# Nanobody substitutions against an Archangiaceae DUF4123 protein

Target, a DUF4123 domain-containing protein from Archangiaceae (possibly one domain of it): MPPSHVEKILQCVWPPPKARNLLDVYVLLDSARDESIIPTLQDTDLEVDCLFSGVMPAELSRAAPYLVRLRRSSPFTPWLAEHSWSKSWGVYLQATGDREAVRKHLQSLLLVRTEQGKELFFRYYDPRVLRVYLPTCTAQEVQQMFGPVRSFFAEGEDGASLVQYAMRAAAQQLSPLEVTVHPVA

Starting binder, a nanobody (VHH): QVQLVESGGGLVQAGGSLRLSCAASGFTKDVWRMEWYRQAPGKEREGVALAAGAGHGTRYADSVKGRFTISRDNAKNTVYLQMNSLKPEDTAVYYCNVLSMDEEELLKQYWGQGTQVTVSA

Computed backbone of the complex, before any changes:
């Protein structure tokens, strides 16, 4: 029996068994995308962080992104994969280091400065933004974007794939970014 | 409507120079970034140069550092790529790329049609 699209998604975002001691799996959720997100996060026993915690200028009219450390065994996890698919709720990631280091890194990415010096809110946690931005990055920008993150995962435009973005381990390539397309539907 | 028009490509001997330009029109919002990409036959499209904000300089692919210079003329809404000491491996179609945010804070990516650069041995 072939695995469901939910199972295919989860098989992609969890690292292979040999790397599971080194990497945690997270999702970044845009709480504006669905009214059920905040109540469901309040009811879970998973570790949840608001990325607006601390001082964020001009966030007053914006729903916050939330970082959730996932466990494969939690009922939240298949619920998330099922209900979020193709709705631009957020992105998954695999990251090393402790959760607070990951949170601080991800928070630091929310404000960017344009070539004209204007400060903009950067919605990298939206798959529609992320899949446009990452392929345009230089090697230095990839390194800055990833920090402790080893992979970002975003739903593809076709509604049938999950796209994985990772830094290349070797500097022999012209592109610093490895892109893997995983069919899931 | 948004338009990007590249020009300045052509045939040049190795060691020579070319200056590409990209004229951008039709943008009503702030342009987030302007970049140059290239694609050689049978290869993936690669980033070449990024014009960063005035206080942060520019970024270049390792293969072109010291030879290529990106610059911007805000009054003409035009970005340039000065290519010096050209090599046959620089042969490619060069594309201008613009990232601009829309009202929903989504990034939109706009591409020009490309301009051919051919460097003979």
């Amino acid at each position: 029996m072939p695995p469901s699209h939910v199972e295919k998604i989860l098989q992609c975002v969890w690292p292979p068994p040999k790397a599971r001691n080194l990497l945690d799996v997270y999702v970044l959720l845009d709480s504006a995308r669905d009214e059920s997100i905040i109540p469901t996060l309040q009811d879970t026993d998973l570790e949840v962080d608001c990325l607006f915690s601390g001082v964020m200028p001009a966030e007053l009219s914006r729903a916050a992104p939330y970082l959730v450390r996932l466990r494969r065994s939690s009922p939240f996890t298949p619920w998330l994969a099922e209900h979020s698919w193709s709705k631009s709720w957020g992105v998954y990631l695999q990251a090393t280091g402790d959760r607070e280091a990951v949170r601080k890194h991800l928070q630091s990415l929310l404000l960017v400065r344009t070539e004209q010096g204007k400060e903009l809110f950067f919605r990298y946690y939206d798959p529609r933004v992320l899949r446009v931005y990452l392929p345009t990055c230089t090697a230095q920008e990839v390194q800055q974007m990833f920090g402790p993150v080893r992979s970002f995962f975003a739903e593809g435009e076709d509604g049938a794939s999950l796209v994985q973005y990772a830094m290349r381990a070797a500097a022999q390539q012209l592109s610093p970014l490895e892109v893997t397309v995983h069919p899931v539907a | 409507q948004v338009q990007l028009v590249e020009s300045g490509g052509g045939l040049v001997q190795a060691g020579g120079s070319l200056r590409l330009s990209c004229a951008a029109s039709g943008f009503t919002k702030d342009v987030w970034r302007m970049e140059w990409y290239r694609q050689a036959p049978g290869k993936e499209r690669e980033g070449v140069a990024l014009a960063a904000g005035a206080g942060h300089g520019t970024r270049y692919a390792d293969s072109v550092k010291g030879r290529f210079t990106i610059s911007r003329d805000n009054a003409k809404n035009t970005v340039y790529l000065q290519m010096n000491s050209l090599k046959p491996e620089d042969t490619a179609v060069y594309y201008c790329n613009v990232l601009s945010m829309d009202e929903e804070e989504l990034l939109k990516q706009y591409w020009g049609q490309g301009t051919q650069v051919t460097v003979s041995a």

The target site spanned strand residues such as Val112, Thr114 and Leu120, helix residues such as Val129, Val132, Tyr133 and Glu141, and loop residues such as Arg62, Glu115 and Thr136.

All structures and binding outcomes were computed, not measured. At each step, a script altered the best binder so far, called the template. Numbering is sequential along each chain and follows no antibody scheme.

## Leucine 106 to serine

The starting binder had no reliable pose, so the contacts of its CDR3 residue Leu106 were unknown. Serine versus the template, in predicted binding: advantage to the template. The variant could not be placed either, leaving no contacts to explain the result.

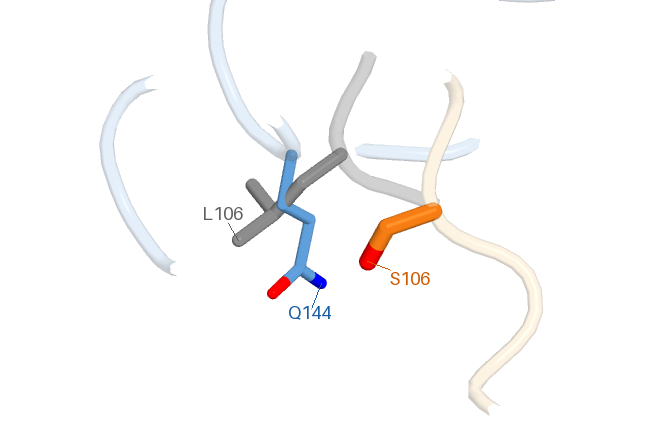
Leucine 106 to serine near target Gln144, with the old binder laid onto the new pose (old side chain gray, new one orange, target residues blue). In every panel, a dashed line is a polar contact in that particular model; only those that persist from model to model count as bonds in the text.

## Glutamate 105 to methionine and leucine 107 to asparagine

Neither CDR3 residue had known partners. Upon this double substitution, the complex was predicted to form less readily. The pose remained uncertain, and the effects of losing a charge and losing a hydrophobic side chain could not be separated.

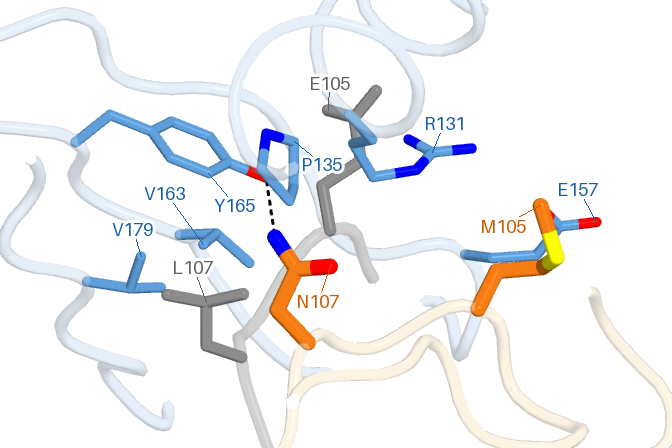
Glutamate 105 to methionine and leucine 107 to asparagine, with target Arg131, Pro135, Glu157 and Tyr165, the old binder laid onto the new pose.

## Alanine 54 to isoleucine

Ala54, in CDR2, likewise had no assignable contacts. When isoleucine was modeled there, the complex was greatly stabilized. A credible pose emerged, with Ile54 against target Val112, Thr114 and Leu120. The larger branched side chain probably covered this mostly nonpolar patch as a methyl group could not. The variant became the template.

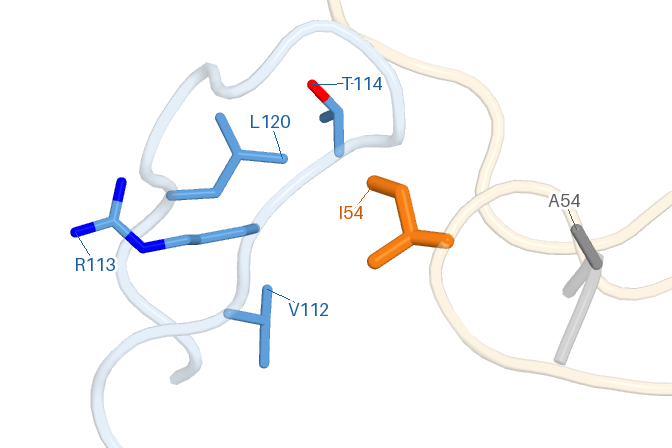
Alanine 54 to isoleucine beside target Val112, Thr114 and Leu120, with the old binder laid onto the new pose.

## Leucine 106 to glycine

Binder Leu106 now rested against target Arg128. With glycine in its place, predicted affinity fell sharply, and the pose became uncertain again. Leucine may have covered the aliphatic part of the arginine or steadied CDR3, and either role would fit the earlier loss with serine.

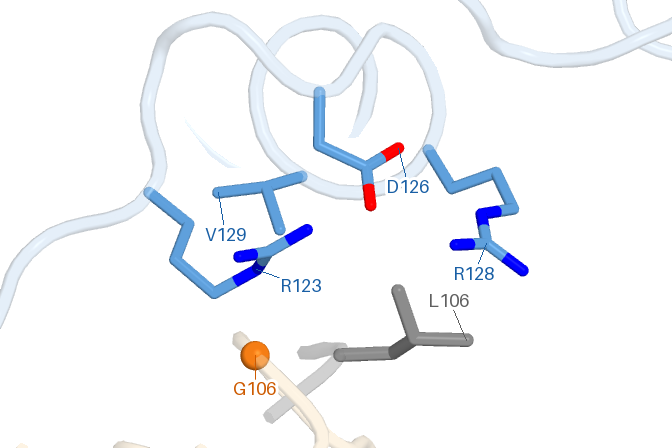
Leucine 106 to glycine, with target Arg123, Asp126, Arg128 and Val129.

## Glutamine 109 to lysine

Gln109, in CDR3, had no persistent contact with the target. If tested, the lysine variant was expected to come out ahead of the template. Lys109 found no regular partner in this model either, so the contacts did not explain the gain. The substitution was carried forward.

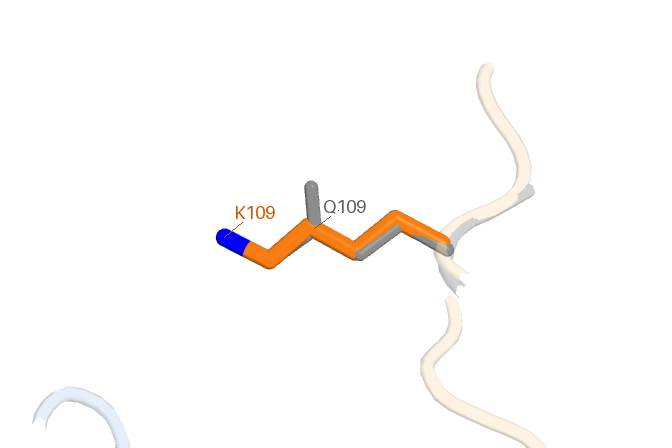
Glutamine 109 to lysine, with no target residue close enough to be drawn.

## Isoleucine 54 to alanine and leucine 99 to isoleucine

Binder Ile54 lay against target Val112 and Thr114, and Leu99, in CDR3, against target Val132. According to the prediction, the variant bound far worse than the template.

Ala54 met target Glu115 instead, hydrogen bonding through its own backbone, while Ile99 touched Val132 and Thr136. Binder His56 lost target Gln140 and Glu141. Reversing the earlier gain at position 54 was the likely cause, though this pair could not establish it.

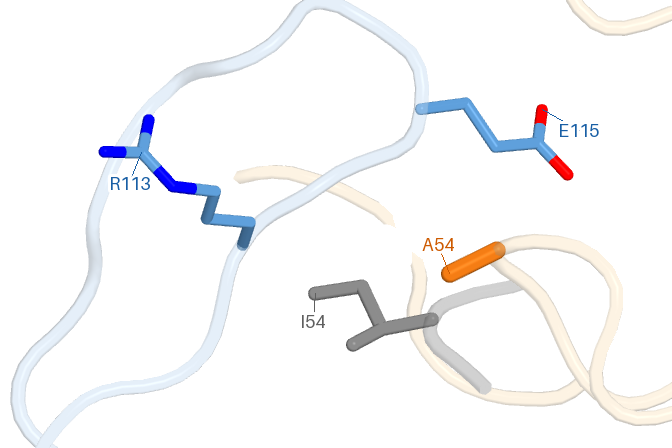
Isoleucine 54 to alanine near target Arg113 and Glu115, with the old binder laid onto the new pose.

## Alanine 52 to glycine

Ala52, in CDR2, only grazed target Glu141. Glycine versus the template, in predicted binding: a large advantage to the template.

Gly52 brushed target Glu115 and Glu141, but binder His56 lost its backbone hydrogen bonds to target Thr138 and Glu141 and its contact with Gln140. Alanine had probably helped hold the loop in shape, which flexible glycine would do less well.

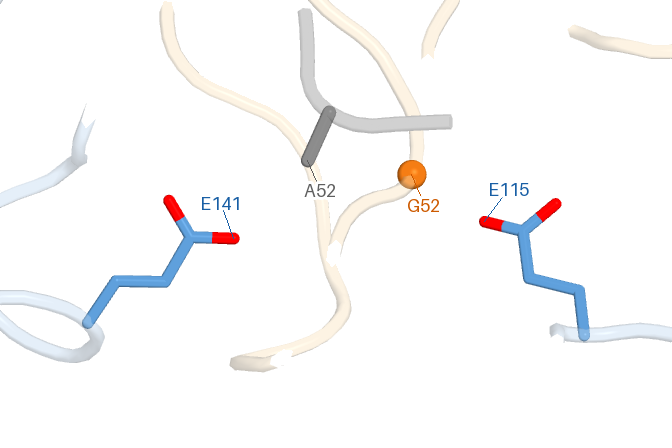
Alanine 52 to glycine, with target Glu115 and Glu141.

## Glycine 55 to lysine

Gly55, also in CDR2, made glancing contact with target Glu141. Upon substitution with lysine, the modeled complex formed much less readily.

Lys55 made no salt bridge to that glutamate and only skimmed target Val112 and Gln144. Binder His56 again lost target Thr138, Gln140 and Glu141, suggesting that the long side chain had displaced the loop.

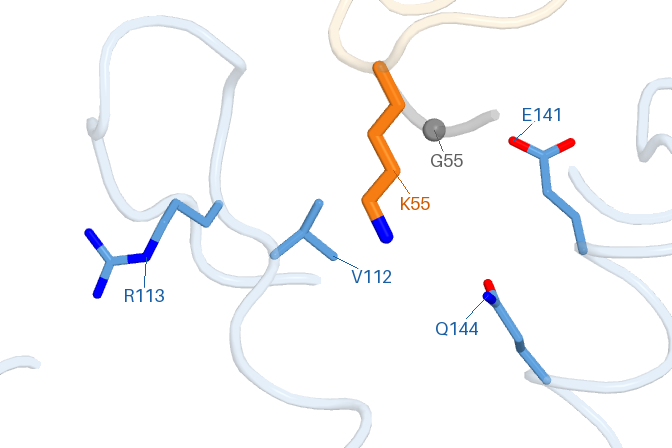
Glycine 55 to lysine, with target Val112, Arg113, Glu141 and Gln144.

## Glycine 55 to alanine and leucine 99 to asparagine

In the template, Gly55 sat at the edge of target Glu141, and Leu99 touched target Val132. When both substitutions were modeled, the complex was strongly destabilized, and no dependable pose remained. A methyl group beside the carboxylate or an amide beside the valine could each have been unfavorable, but neither was tried alone.

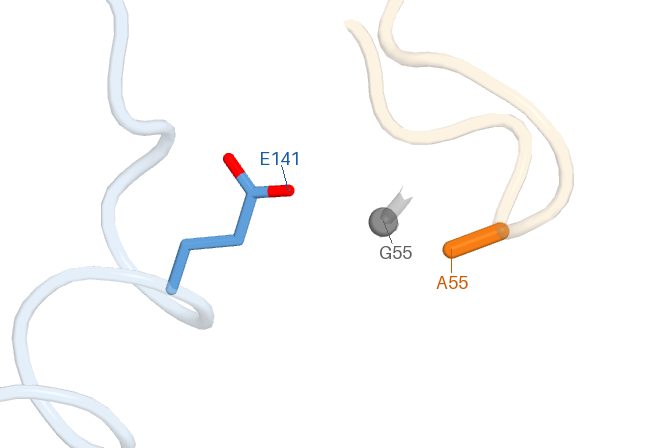
Glycine 55 to alanine near target Glu141, with the variant laid onto the earlier design's pose.

## Glutamate 105 to tyrosine

Binder Glu105 formed a salt bridge with target Arg62 and leaned on Arg123. With tyrosine there, predicted affinity fell. The new residue still met Arg123 but could not keep the salt bridge. This basic patch seemed to prefer an acid, consistent with the earlier pair containing methionine.

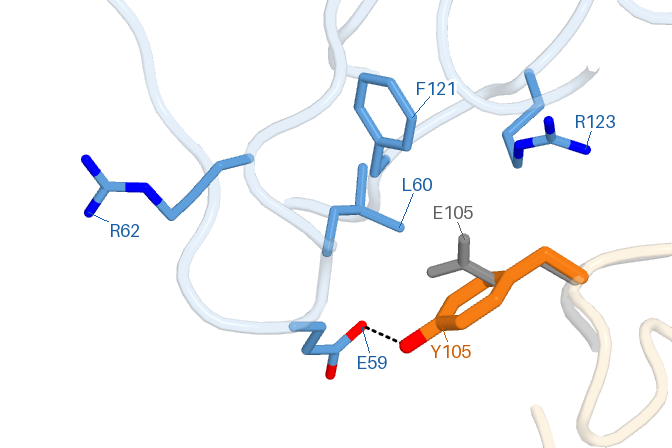
Glutamate 105 to tyrosine, with target Glu59, Leu60, Arg62, Phe121 and Arg123.

## Glycine 53 to valine and leucine 99 to isoleucine

Gly53, in CDR2, had no lasting target contact, while Leu99 lay against target Val132. If tested, this pair was expected to come out ahead of the template.

Val53 lightly touched target Glu115, and Ile99 reached Thr136 as well as Val132. A stiffer CDR2 or broader packing from CDR3 could have helped, but the credit could not be divided. Both substitutions entered the template.

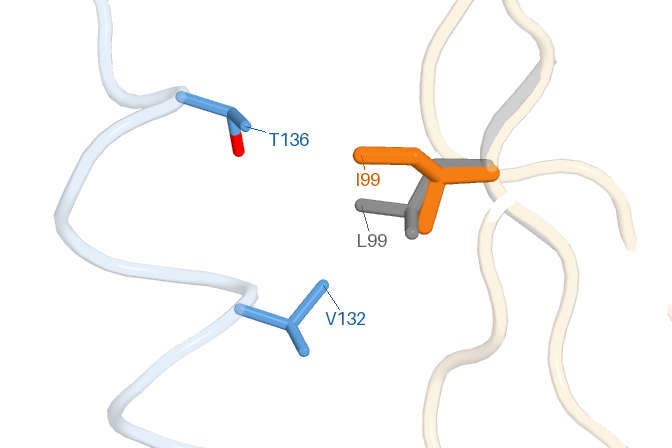
Leucine 99 to isoleucine, with target Val132 and Thr136.

## Isoleucine 99 to serine

Binder Ile99 contacted target Val132 and Thr136. According to the prediction, the serine variant bound about as well as the template, which was retained.

Ser99 had no stable contact, and binder Leu107 lost target Val129. However, binder Arg33 gained packing and a hydrogen bond with target Tyr133, which may have compensated.

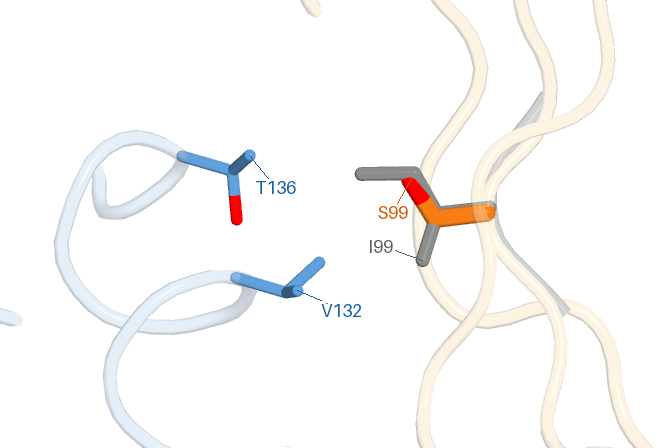
Isoleucine 99 to serine, with target Val132 and Thr136.

## Isoleucine 99 to alanine

This step replaced the same side chain beside target Val132 and Thr136. Alanine versus the template, in predicted binding: roughly a tie, so isoleucine stayed.

Ala99 made no regular contact. Again binder Leu107 lost target Val129 while binder Arg33 settled against target Tyr133. The two small residues together suggested that packing at position 99 was dispensable.

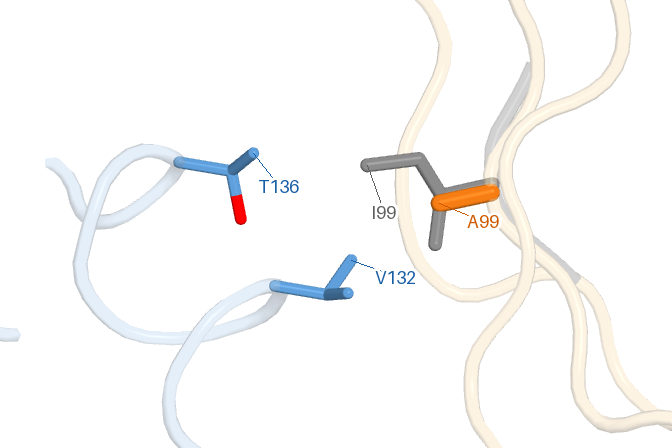
Isoleucine 99 to alanine, with target Val132 and Thr136.

## Glycine 55 to serine

Binder Gly55 only just reached target Glu141. Upon substitution with serine, the modeled complex formed about as readily, and the template stood.

Ser55 sat against Glu141 and hydrogen bonded to it, while binder His56 lost target Thr138 and Gln140, and binder Ile54 lost target Thr114. A small hydroxyl group apparently offset the disturbance it caused, as the variants with lysine or alanine had not.

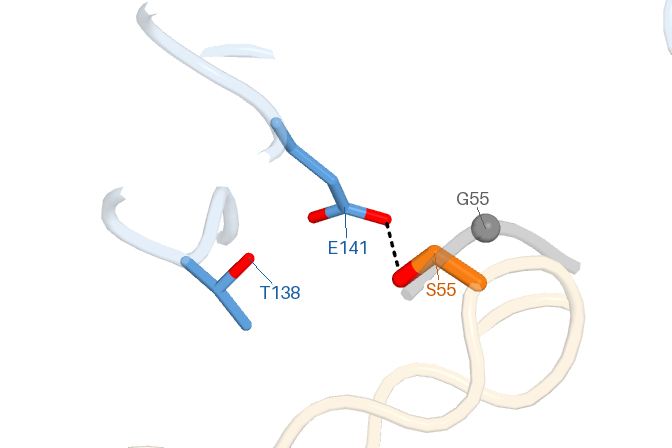
Glycine 55 to serine, with target Thr138 and Glu141.

## Aspartate 30 to tryptophan and leucine 50 to isoleucine

Asp30, in CDR1, formed a salt bridge with target Lys118 and touched Leu120. Leu50, in CDR2, rested on target Thr136. When the pair was modeled, the complex was essentially unaffected, and neither substitution was kept.

Trp30 spread over target Thr114, Lys118 and Leu120, while Ile50 preserved the Thr136 contact. Aromatic packing may have made up for the lost salt bridge.

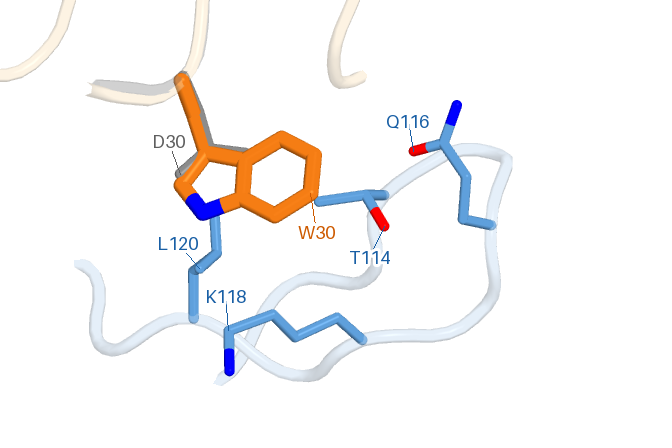
Aspartate 30 to tryptophan, with target Thr114, Gln116, Lys118 and Leu120.

## Aspartate 30 to glutamate and isoleucine 54 to aspartate

Binder Asp30 engaged target Lys118 and Leu120, and binder Ile54 covered target Val112 and Thr114. With both replaced, predicted affinity dropped steeply.

Glu30 kept the salt bridge and packing, but Asp54 merely skirted target Arg113, Thr114 and Glu115. Binder Leu50 lost target Thr136, and binder His56 lost target Thr138 and Gln140. Although not isolated, Asp54 was the likelier cause, since a carboxylate is poorly suited to a nonpolar patch beside a glutamate.

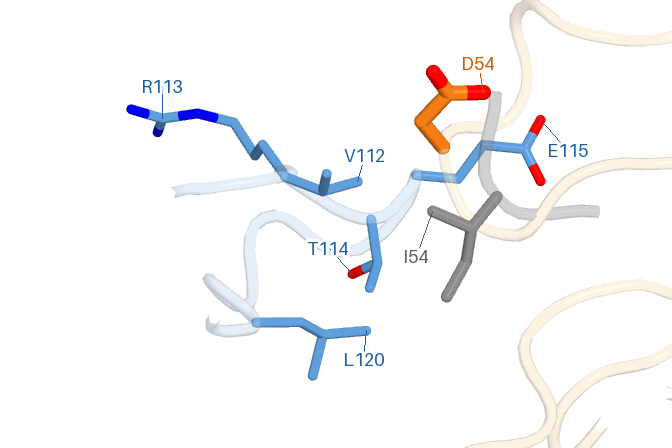
Isoleucine 54 to aspartate, with target Val112, Arg113, Thr114, Glu115 and Leu120.

## Leucine 107 to isoleucine

Binder Leu107 nestled against the target's helical residues Val129, Val132 and Tyr133. If tested, the isoleucine variant was expected to come out behind the template.

Ile107 kept the same partners, and binder Leu106 gained target Val129, so the contacts did not explain the loss. Branching closer to the backbone may have worsened the fit.

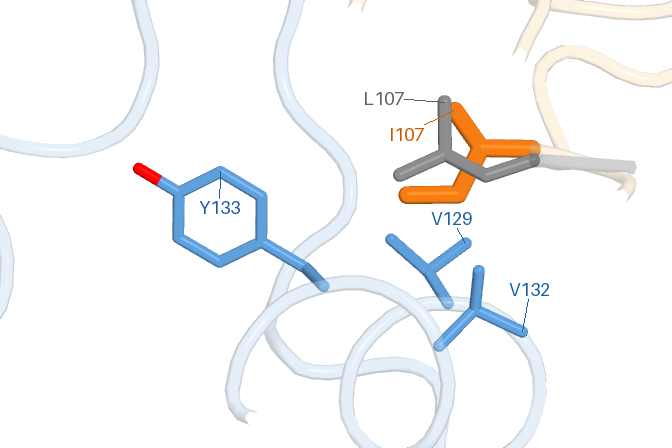
Leucine 107 to isoleucine, with target Val129, Val132 and Tyr133.

## Leucine 50 to glutamate and valine 53 to proline

Binder Leu50 lay against target Thr136, and binder Val53 brushed target Glu115. According to the prediction, this variant bound far worse than the template.

Glu50 scarcely reached target Thr136, and Pro53 only grazed Thr114 and Glu115. Binder Arg33 lost its hydrogen bond to the Thr136 backbone, and binder His56 lost its hydrogen bond to target Thr138 and its contact with Gln140. Either a charge replacing nonpolar packing or a proline reshaping CDR2 could have been responsible.

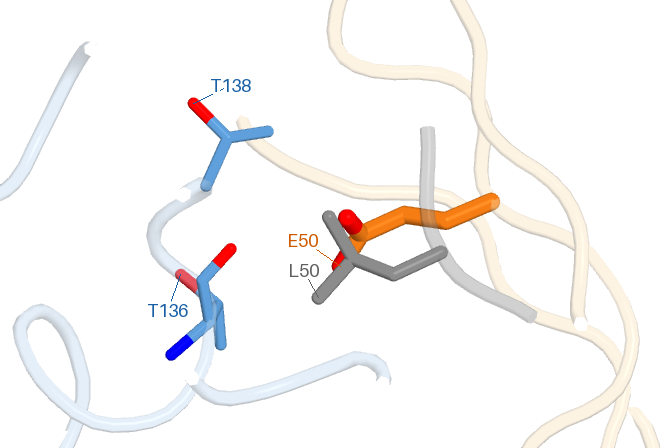
Leucine 50 to glutamate, with target Thr136 and Thr138.

## The resulting design

The best design carried glycine 53 to valine, alanine 54 to isoleucine, leucine 99 to isoleucine and glutamine 109 to lysine. It was predicted to bind far better than the starting nanobody, with a confidently modeled interface.

Its sequence: QVQLVESGGGLVQAGGSLRLSCAASGFTKDVWRMEWYRQAPGKEREGVALAAVIGHGTRYADSVKGRFTISRDNAKNTVYLQMNSLKPEDTAVYYCNVISMDEEELLKKYWGQGTQVTVSA

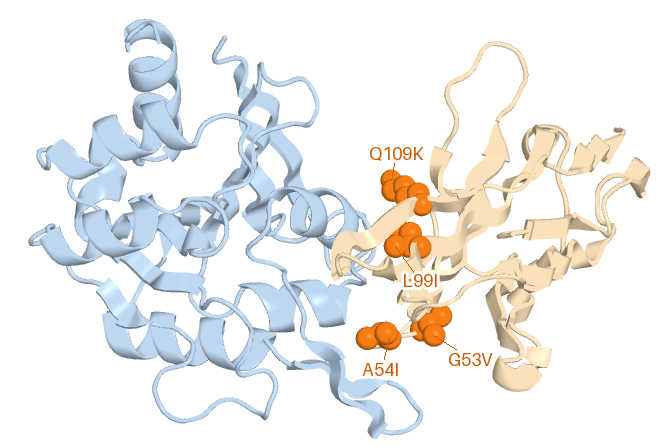
The whole complex, with the target pale blue, the binder pale orange and side chains differing from the start as orange spheres.

## What the predictions favored at this target

The predictions favored hydrophobic side chains on two target patches: binder Ile54 on Val112 and Thr114, and binder Leu107 on Val129, Val132 and Tyr133. They also favored leucine at 106 against target Arg128, an acid at 105 facing target Arg62, and lysine at 109, which touched target Val132 in the best design.

Polar contacts completed the modeled interface. Binder Arg33 engaged target Thr136 and Glu141, the backbone of binder His56 bonded to target Thr138 and Glu141, and binder Arg59 bonded to the target backbone at Pro135 and Cys137. Binder framework residues Arg72 and Asn74 met target Glu115, while binder Trp32 packed against target Val112, Phe122 and Tyr133. None of these binder positions was varied.

Binder position 99 tolerated small residues, position 55 accepted serine, and positions 30 and 50 jointly accepted tryptophan and isoleucine. The predictions argued against a small or acidic residue at 54, glycine at 52, lysine at 55, shrinking Leu106, removing the charge at 105, isoleucine at 107, and glutamate at 50 combined with proline at 53. Large predicted losses often coincided with disturbed His56 contacts, suggesting that the shape of CDR2 was worth preserving along with its side chains.